# A helical minibinder against a peptidase C39 domain-containing protein

A valine, set between leucines on a helix and ringed by charged side chains, marked the center of this site. The target was a peptidase C39 domain-containing protein from Candidatus Vogelbacteria, and the binder was a 73-residue helical miniprotein. All structures and binding effects described here were predicted by computation, and none was measured in a laboratory.

Target sequence: MSKLGLTPYSQYLDLFKPGYKKTGCGITCLGMFLGKKISNLDELYELGLEQNAYQPEVGWRHKGLAELASSFGLTGSYNLDLAEEDMELALVKLKTELAKGPVVVSVFAKYKPGNTEGHLAVLLNLDDQEAVLLDPATRDRAKIELKMSAQKFIKAWKKRLVVFRD

Starting binder: SSSSSDPNLIAALRLLDAANIARKDPSMPVDEREKKLLKILRETKAHMKNMDGASKEERKEARKRLRQVVMLQ

Folding the sequences together gives this model.
Amino acid sequence: MSKLGLTPYSQYLDLFKPGYKKTGCGITCLGMFLGKKISNLDELYELGLEQNAYQPEVGWRHKGLAELASSFGLTGSYNLDLAEEDMELALVKLKTELAKGPVVVSVFAKYKPGNTEGHLAVLLNLDDQEAVLLDPATRDRAKIELKMSAQKFIKAWKKRLVVFRD
Amino acid sequence: SSSSSDPNLIAALRLLDAANIARKDPSMPVDEREKKLLKILRETKAHMKNMDGASKEERKEARKRLRQVVMLQ
């Protein structure tokens, strides 16, 4: 539903410890939903490590991020893995959640299908023409808001999402 | 004047019409709409796997309509 209340953070500008920056997309996306409930993203990252939400072989575990969000009072948070679903059926579920508010989506890094690296970004809107996202992987605050064609987004989407919600 | 009598194409198009009606219903809560759309679209895709008697253009249009119903939700 509404995207109001999200803080557009950058993993490169708003995580200060260098090792946190390059692995920071998931925790930065969570930070965007938490906003002023956290002092800074570095502390959130450290809480994520303490709770085993980050694992070197996997990256940010989506269920781990949802559990961390719940510890901040977002108790309706959960992850959804639709990788085995047909894309159209997965899109019905994505659009249903998106009607309730922004969601975090798992995409191929740089939105290039087949990339061995994954990435997490916040999806704000998706219609038949366009996707609008907040992407933490930029050093330019003006580029945190990212628009692309709906077709480009769909081809890049790995059919996984994380919901951060009260 | 239809050049196609493929029963799976006909069934798929009828189901897409029903899905289009469901997505436009302003009185339906979003979780109820999800449940109804998933049921309709699973059946639609099952028919669309078996449209051997439909032309390439007909199959392409059916897939385009399927995506539109989903994306216009």

The central valine was the target's V92. Binder helix 2 ran along the target from K100 past T96 and L89 to D86, while helix 3 reached L91, I154 and the stretch from L126 to D128. Residues numbered 86 and above belong to the target, and lower numbers to the binder unless stated otherwise. Each trial was compared with the reference, the best design up to that point, which at first was the starting binder.

## Helices 2 and 3 around V92

Trial 1 made two swaps in helix 2, E34L and L41W. E34 had hydrogen-bonded to T96, and L41 had only grazed L89 and V92. The variant was predicted to bind far more weakly. It settled elsewhere, with L34 on the target's E43, L44, L47 and F72, and W41 on the target's E50 and Q51. The added hydrophobic surface may have favored another patch.

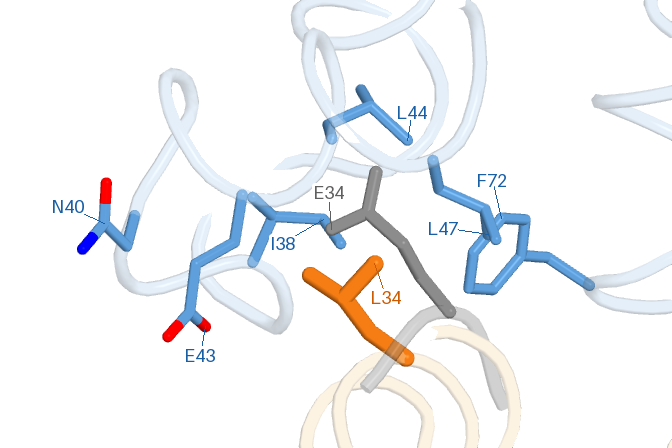
E34L near the target's E43, L44, L47 and F72, with the old binder laid onto the new pose, the old side chain gray, the new one orange and target residues blue. These views use one predicted model apiece and draw its polar contacts as dashes; some don't hold up in repeat predictions, and the text doesn't count them.

Trial 2 combined V30E, M71Q and L72Y. V30 had lain at the fringe of T96, A99 and K100, and L72 against D128. M71 had nestled among L91, L126, D127, D128 and I154, with a backbone hydrogen bond to K95. The predicted effect was strongly negative, and no reliable pose emerged. Polar glutamine plausibly made a poor substitute for methionine in that partly hydrophobic recess.

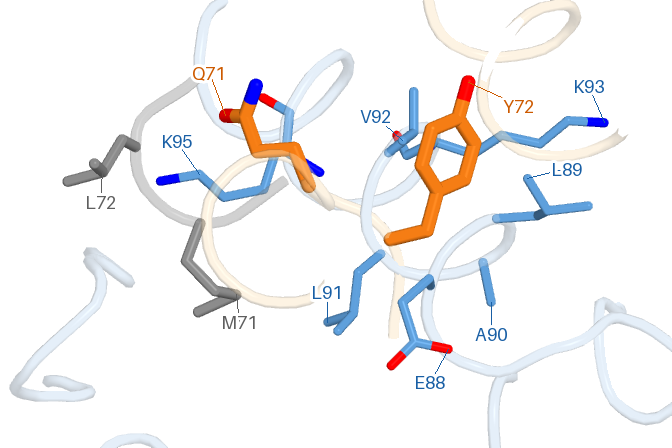
M71Q and L72Y laid onto the earlier pose, near target residues L91, V92 and K95.

In trial 3, L66R replaced a leucine resting on E88, and M71Y replaced the methionine in the recess. Predicted binding was much weaker. R66 formed salt bridges with D86 and E88, but K45 lost its own bridge to E88. Y71 kept L91 and I154 while giving up K95 and L126 through D128, suggesting that a rigid ring could not follow methionine's path.

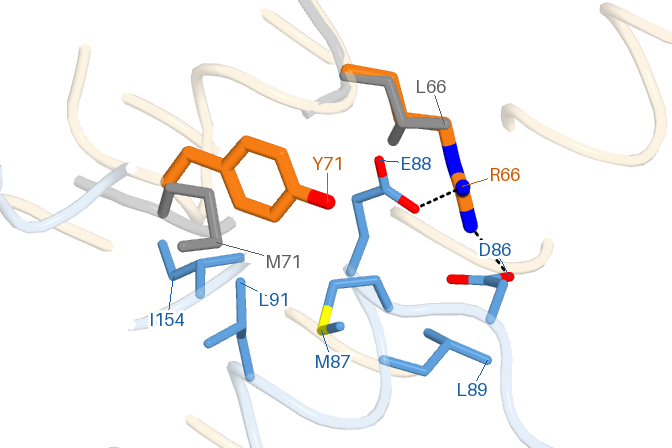
M71Y and L66R beside the target's D86, E88, L91 and I154, with the old binder laid onto the new pose.

Trial 4 brought E34Q, L38A and L41R to helix 2. E34 had bonded to T96, L38 had covered L89, V92 and K93, and L41 had skimmed L89 and V92. The predicted effect was large and negative, with no dependable placement. Shrinking L38 and adding a charge nearby probably spoiled the hydrophobic face toward V92.

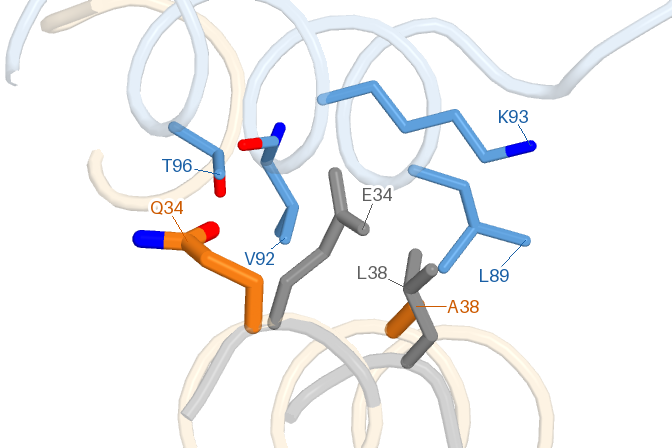
E34Q and L38A laid onto the earlier pose, facing the target's L89, V92, K93 and T96.

The swaps of trial 5 were A22I, L41F and V70A. A22, in helix 1, had made no lasting contact, L41 had brushed L89 and V92, and V70 had sat on E88, L91 and V92. This design was predicted to bind far more weakly, and its position was uncertain. Alanine may have left a gap over the central patch, or phenylalanine may have crowded it.

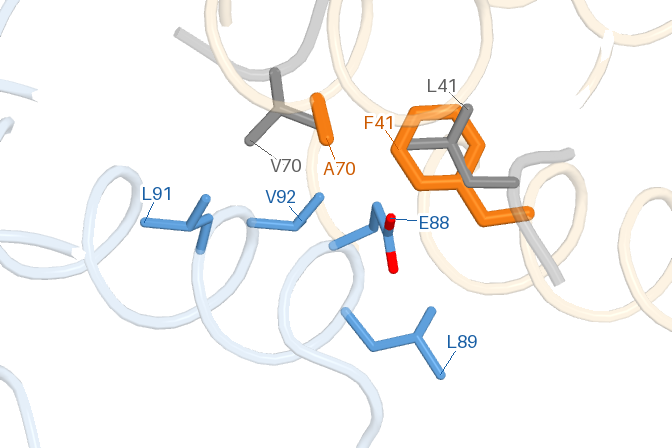
V70A and L41F with target residues E88, L89, L91 and V92.

Trial 6 paired L38Y with L72Y, replacing the leucine over L89, V92 and K93 and the one against D128. The predicted effect was sharply negative, and the binder found no convincing pose. Tyrosine's broad ring may have fitted badly at either position.

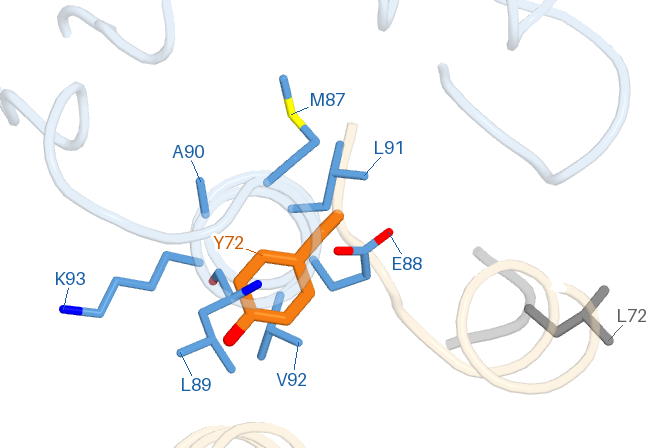
L72Y laid onto the earlier pose, near the target's E88, L91 and V92.

## The rim of the site, from E88 to K100

Trial 7 tested L41F with R67Y. L41 had been just within reach of L89 and V92, while R67 had formed a salt bridge with E88 and lain along L91 and I154. The pair was predicted to bind much more weakly. F41 reached V92, but Y67 retained only I154. The ring at 41 may have held the helices off the surface, although the contacts did not show which swap was responsible.

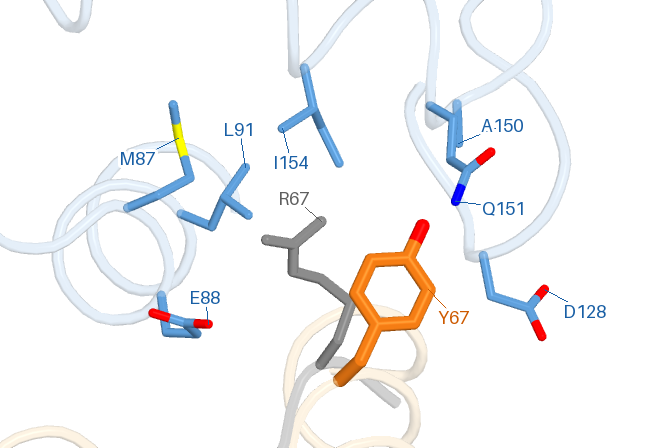
R67Y among target residues E88, L91, D128 and I154.

In trial 8 the swaps were R42W and L66N. R42 had leaned on L89, near the like charge of K93, and L66 on E88. The predicted effect was heavily negative. W42 still touched only L89, N66 scarcely reached E88, and the K45 bridge to E88 disappeared. Tryptophan apparently added little, while the acidic edge lost support.

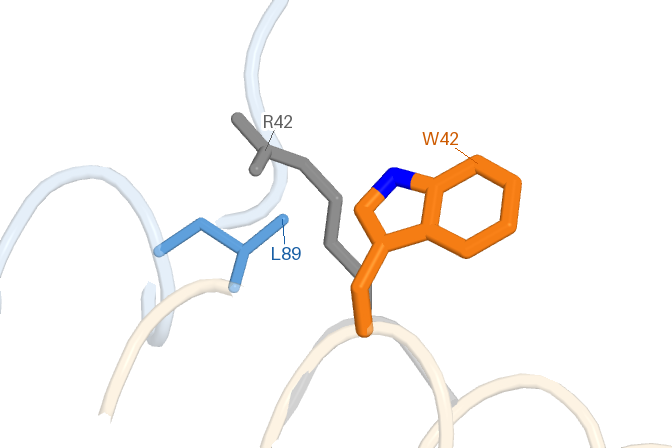
R42W against the target's L89.

Trial 9 combined R42E, reversing the charge beside L89 and K93, with Q73R at the binder's tail, where glutamine had touched K95 and hydrogen-bonded to T96. Predicted binding became far weaker. E42 hardly met L89 and formed no bridge to K93. R73 made a backbone hydrogen bond to K95 but lost T96, and R67 left L91. Arginine may have been unwelcome so near a lysine.

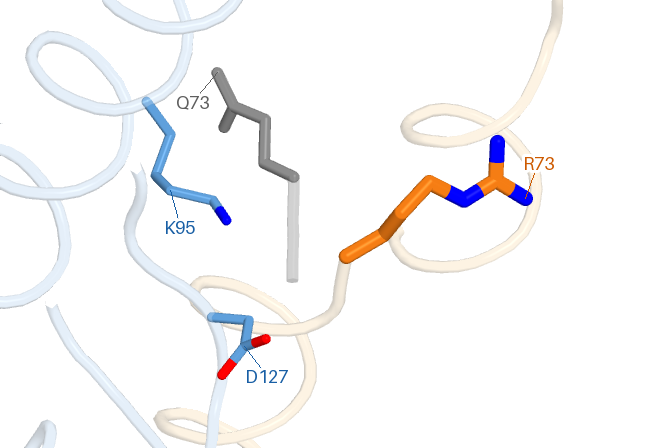
Q73R near the target's K95 and D127, with the old binder laid onto the new pose.

Trial 10 joined E34F to R42E, replacing the helix 2 residues that had bonded to T96 and rested on L89. This variant was predicted to bind much more weakly. F34 lay on T96 and A99, and E42 on L89, but the D31 salt bridge to K100 and the Q73 hydrogen bond to T96 were gone. The ring seemed a poor exchange for those polar links.

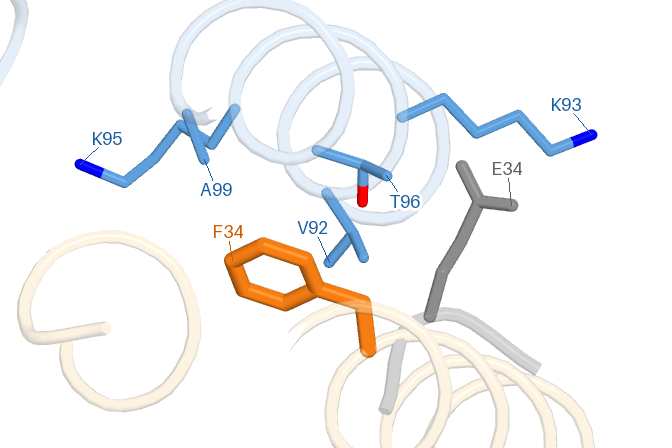
E34F beside target residues V92, T96 and A99.

Trial 11 made E43K, at a helix 2 position with no regular target contact, and V70A, at the valine over E88, L91 and V92. The predicted effect was strongly negative, leaving no trustworthy pose. V70A was shared with trial 5, which cast suspicion on the lost bulk, though it was never tested alone.

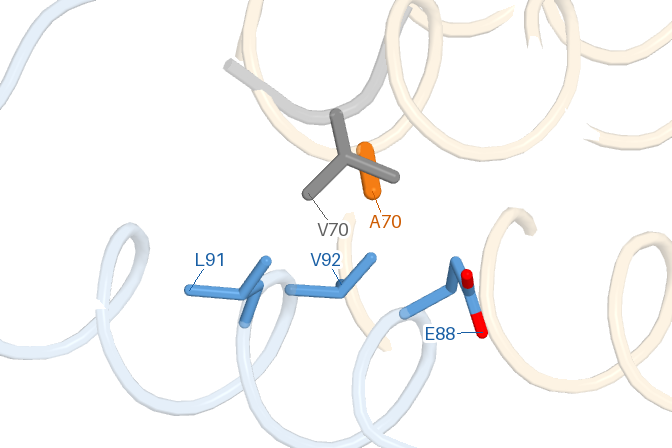
V70A facing the target's E88, L91 and V92.

Trial 12 used E34I and K45R. E34 had bonded to T96, and K45 had touched D86 and bridged to E88. The design was predicted to bind far more weakly. R45 bridged to D86 instead, I34 barely reached T96, D31 lost K100, and L38 slipped off L89 and K93. Helix 2 appeared to have loosened along its length.

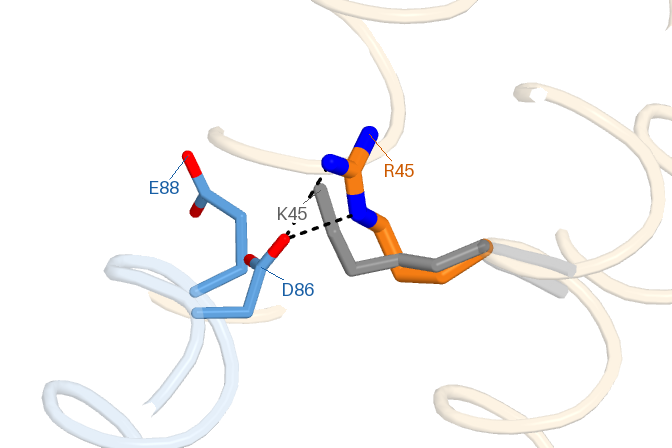
K45R with the target's D86 and E88.

## Helix 3, the tail and the adjoining face of helix 2

Trial 13 combined L41V, R67F and Q73L. L41 had grazed L89 and V92, R67 had bridged to E88 and touched L91 and I154, and Q73 had met K95 and T96. The variant was predicted to bind more tightly and became the reference, with all three swaps carried forward.

V41 now sat on L89 and F67 on D128 and I154. L73 covered V92 and K95, with a backbone hydrogen bond to the lysine. K45 gained packing on E88, while V70 lost it. The smaller residue at 41 may have let the helices seat better, and the R67 salt bridge was evidently dispensable in this combination. No single swap could be credited.

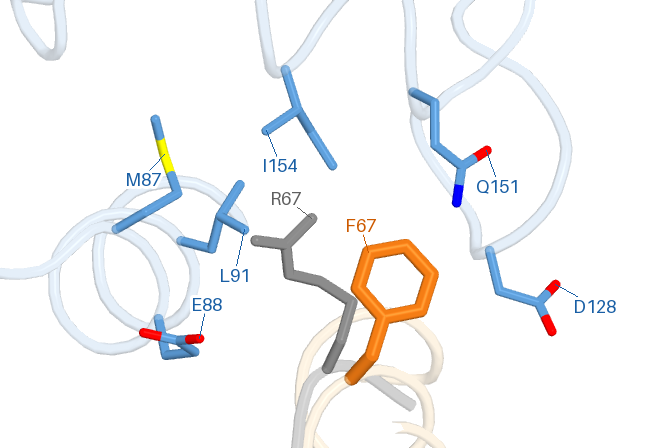
R67F among the target's E88, L91, D128 and I154.

Trial 14 applied V70W and L73V to this reference, where V70 had covered L91 and V92, and L73 had covered V92 and K95. The predicted effect was large and negative, and no pose was well supported. Tryptophan was probably too big for the space over the central patch.

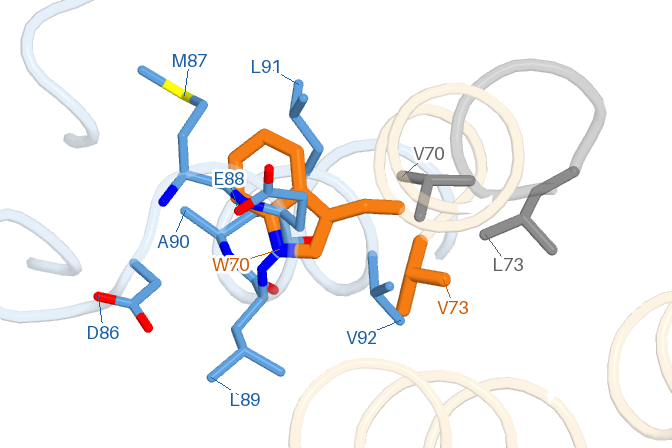
V70W and L73V laid onto the earlier pose, near target residues E88, L91 and V92.

Trial 15 made R33K, S55T and V70S. Of the old residues, only V70 had steadily touched the target, at L91 and V92. Predicted binding was essentially unchanged, and the reference stayed. K33 and T55 made no lasting contacts, and S70 touched only E88. M71 lost K95 and D128, but L37 moved onto V92 and F67 onto L91, perhaps covering for the missing valine.

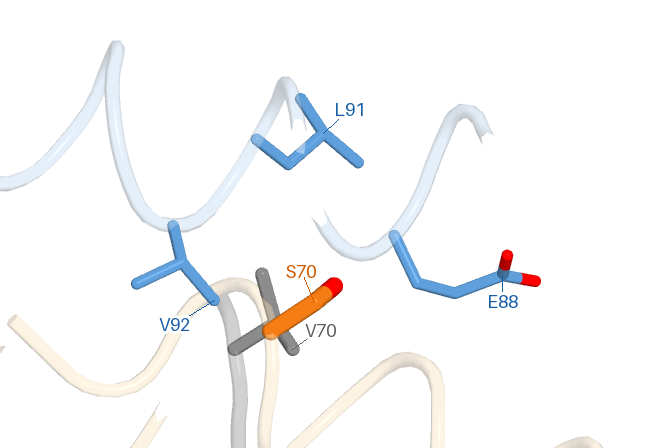
V70S beside the target's E88, L91 and V92.

Trial 16 paired V70I with L73Q, enlarging the residue over L91 and V92 and restoring glutamine where leucine had met V92 and K95. The predicted effect was positive, and this design became the reference.

I70 spanned E88, L91 and V92. Q73 lay on K95 and hydrogen-bonded to the backbone of V92, and E34 gained a hydrogen bond to T96, although L66 left E88 and M71 left I154. Isoleucine's extra carbon plausibly filled the space better while keeping valine's branched shape, but the glutamine may have contributed too.

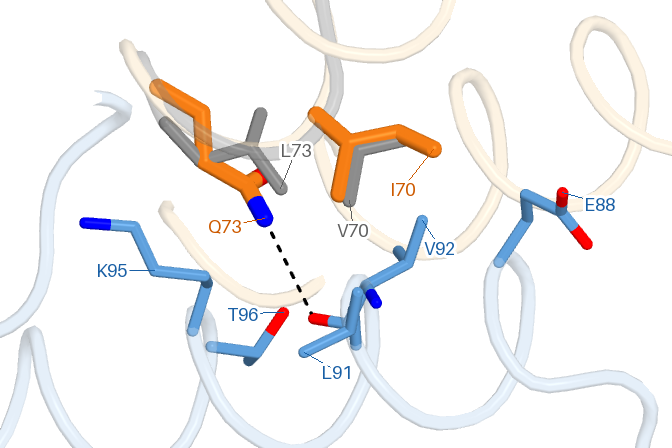
V70I and L73Q with target residues E88, L91, V92, K95 and T96.

Trial 17 tried V30I, I70S and Q73L. V30 had touched T96, I70 had spanned E88, L91 and V92, and Q73 had met V92 and K95. The variant was predicted to bind much more weakly. I30 shifted to A99, S70 kept only E88, and L73 lay on K95 and T96. The hydrogen bonds from E34 and M71 also vanished. Undoing both swaps of trial 16 probably cost central packing and polar anchoring together.

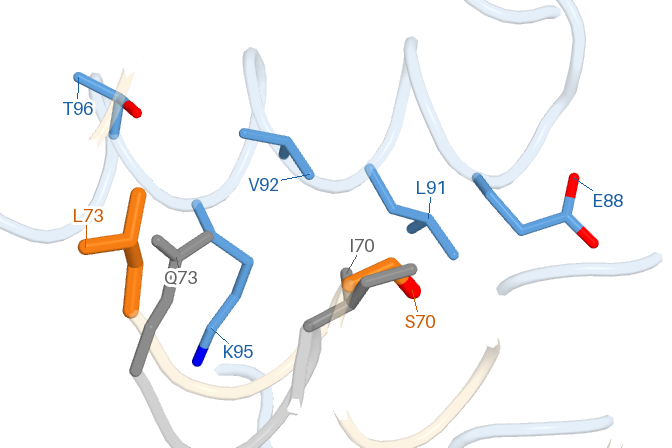
I70S and Q73L near the target's E88, L91, V92, K95 and T96.

In trial 18, S55T altered a loop residue with no steady target contact, and I70S replaced the isoleucine over E88, L91 and V92. The predicted effect was strongly negative, with no settled pose. Since S55T had been tolerated in trial 15, I70S was the likelier cause. Serine had been tolerated there too, but in place of valine and alongside K33 and L73, so its cost seemed to depend on context.

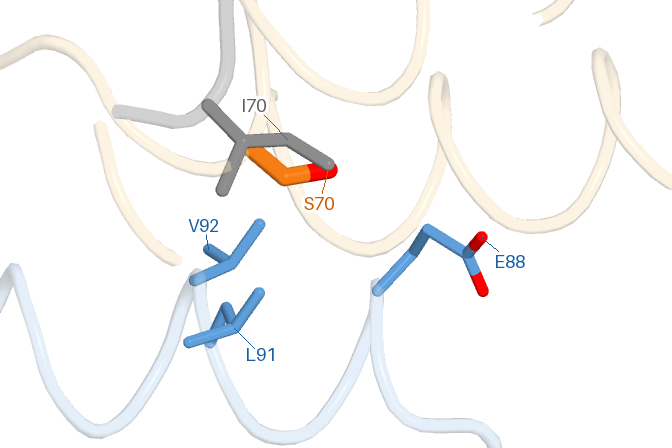
I70S facing target residues E88, L91 and V92.

Trial 19 combined D31E and K45I. D31 had formed a salt bridge with K100, and K45 had bridged to both D86 and E88. The design was predicted to bind more weakly. E31 kept the K100 bridge, whereas I45 merely rested on E88, and V30 lost its contact with T96 and E34 its hydrogen bond there. Removing the positive charge from the acidic pair was the more plausible explanation.

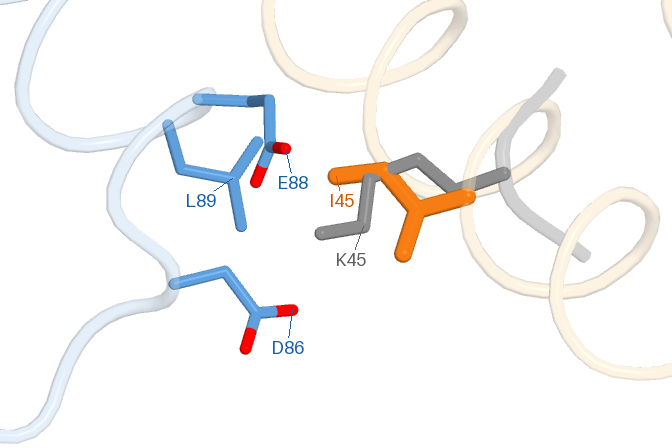
K45I beside the target's D86, E88 and L89.

## What the target wants from a binder

The best design overall came from trial 16 and differed from the start by L41V, R67F and V70I. It was predicted to bind far more tightly than the starting binder, and its interface was modelled with confidence.

Final binder: SSSSSDPNLIAALRLLDAANIARKDPSMPVDEREKKLLKIVRETKAHMKNMDGASKEERKEARKRLFQVIMLQ

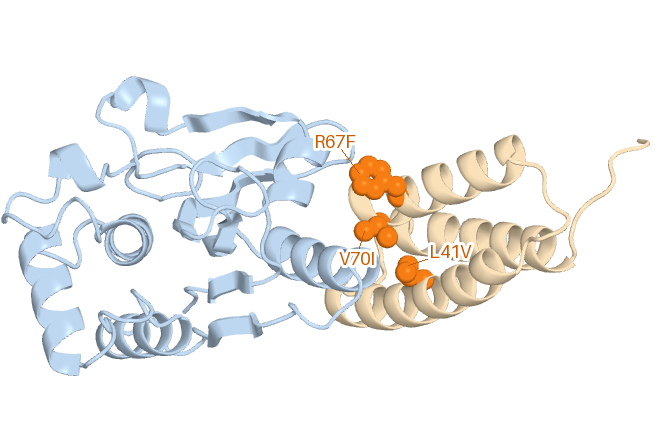
The final complex, with the target pale blue, the binder pale orange and the side chains that differ from the start as orange spheres.

The predictions favored medium-sized aliphatic side chains over the target's L89, L91 and V92: leucine at binder position 38, valine at 41 and isoleucine at 70. Beside them, they favored phenylalanine at 67 against I154 and D128, and flexible methionine at 71 reaching from L91 toward L126 through D128.

At the edges, the favored design matched the target's polar groups. K45 faced D86 and E88, an acidic residue at 31 faced K100, and E34 hydrogen-bonded to T96. Glutamine at 73 bonded to the V92 backbone, though leucine there also appeared in an improved design.

The predictions disfavored variants with aromatic rings at 38, 41, 70, 71 or 72, alanine at 70, or any tested replacement of E34, R42, K45 or L66. Serine at 70 was at best neutral. Because every trial carried several swaps, these preferences remain inferences from combinations. Together they pointed to a closely fitted hydrophobic center, free of oversized side chains and held at both ends by complementary charges.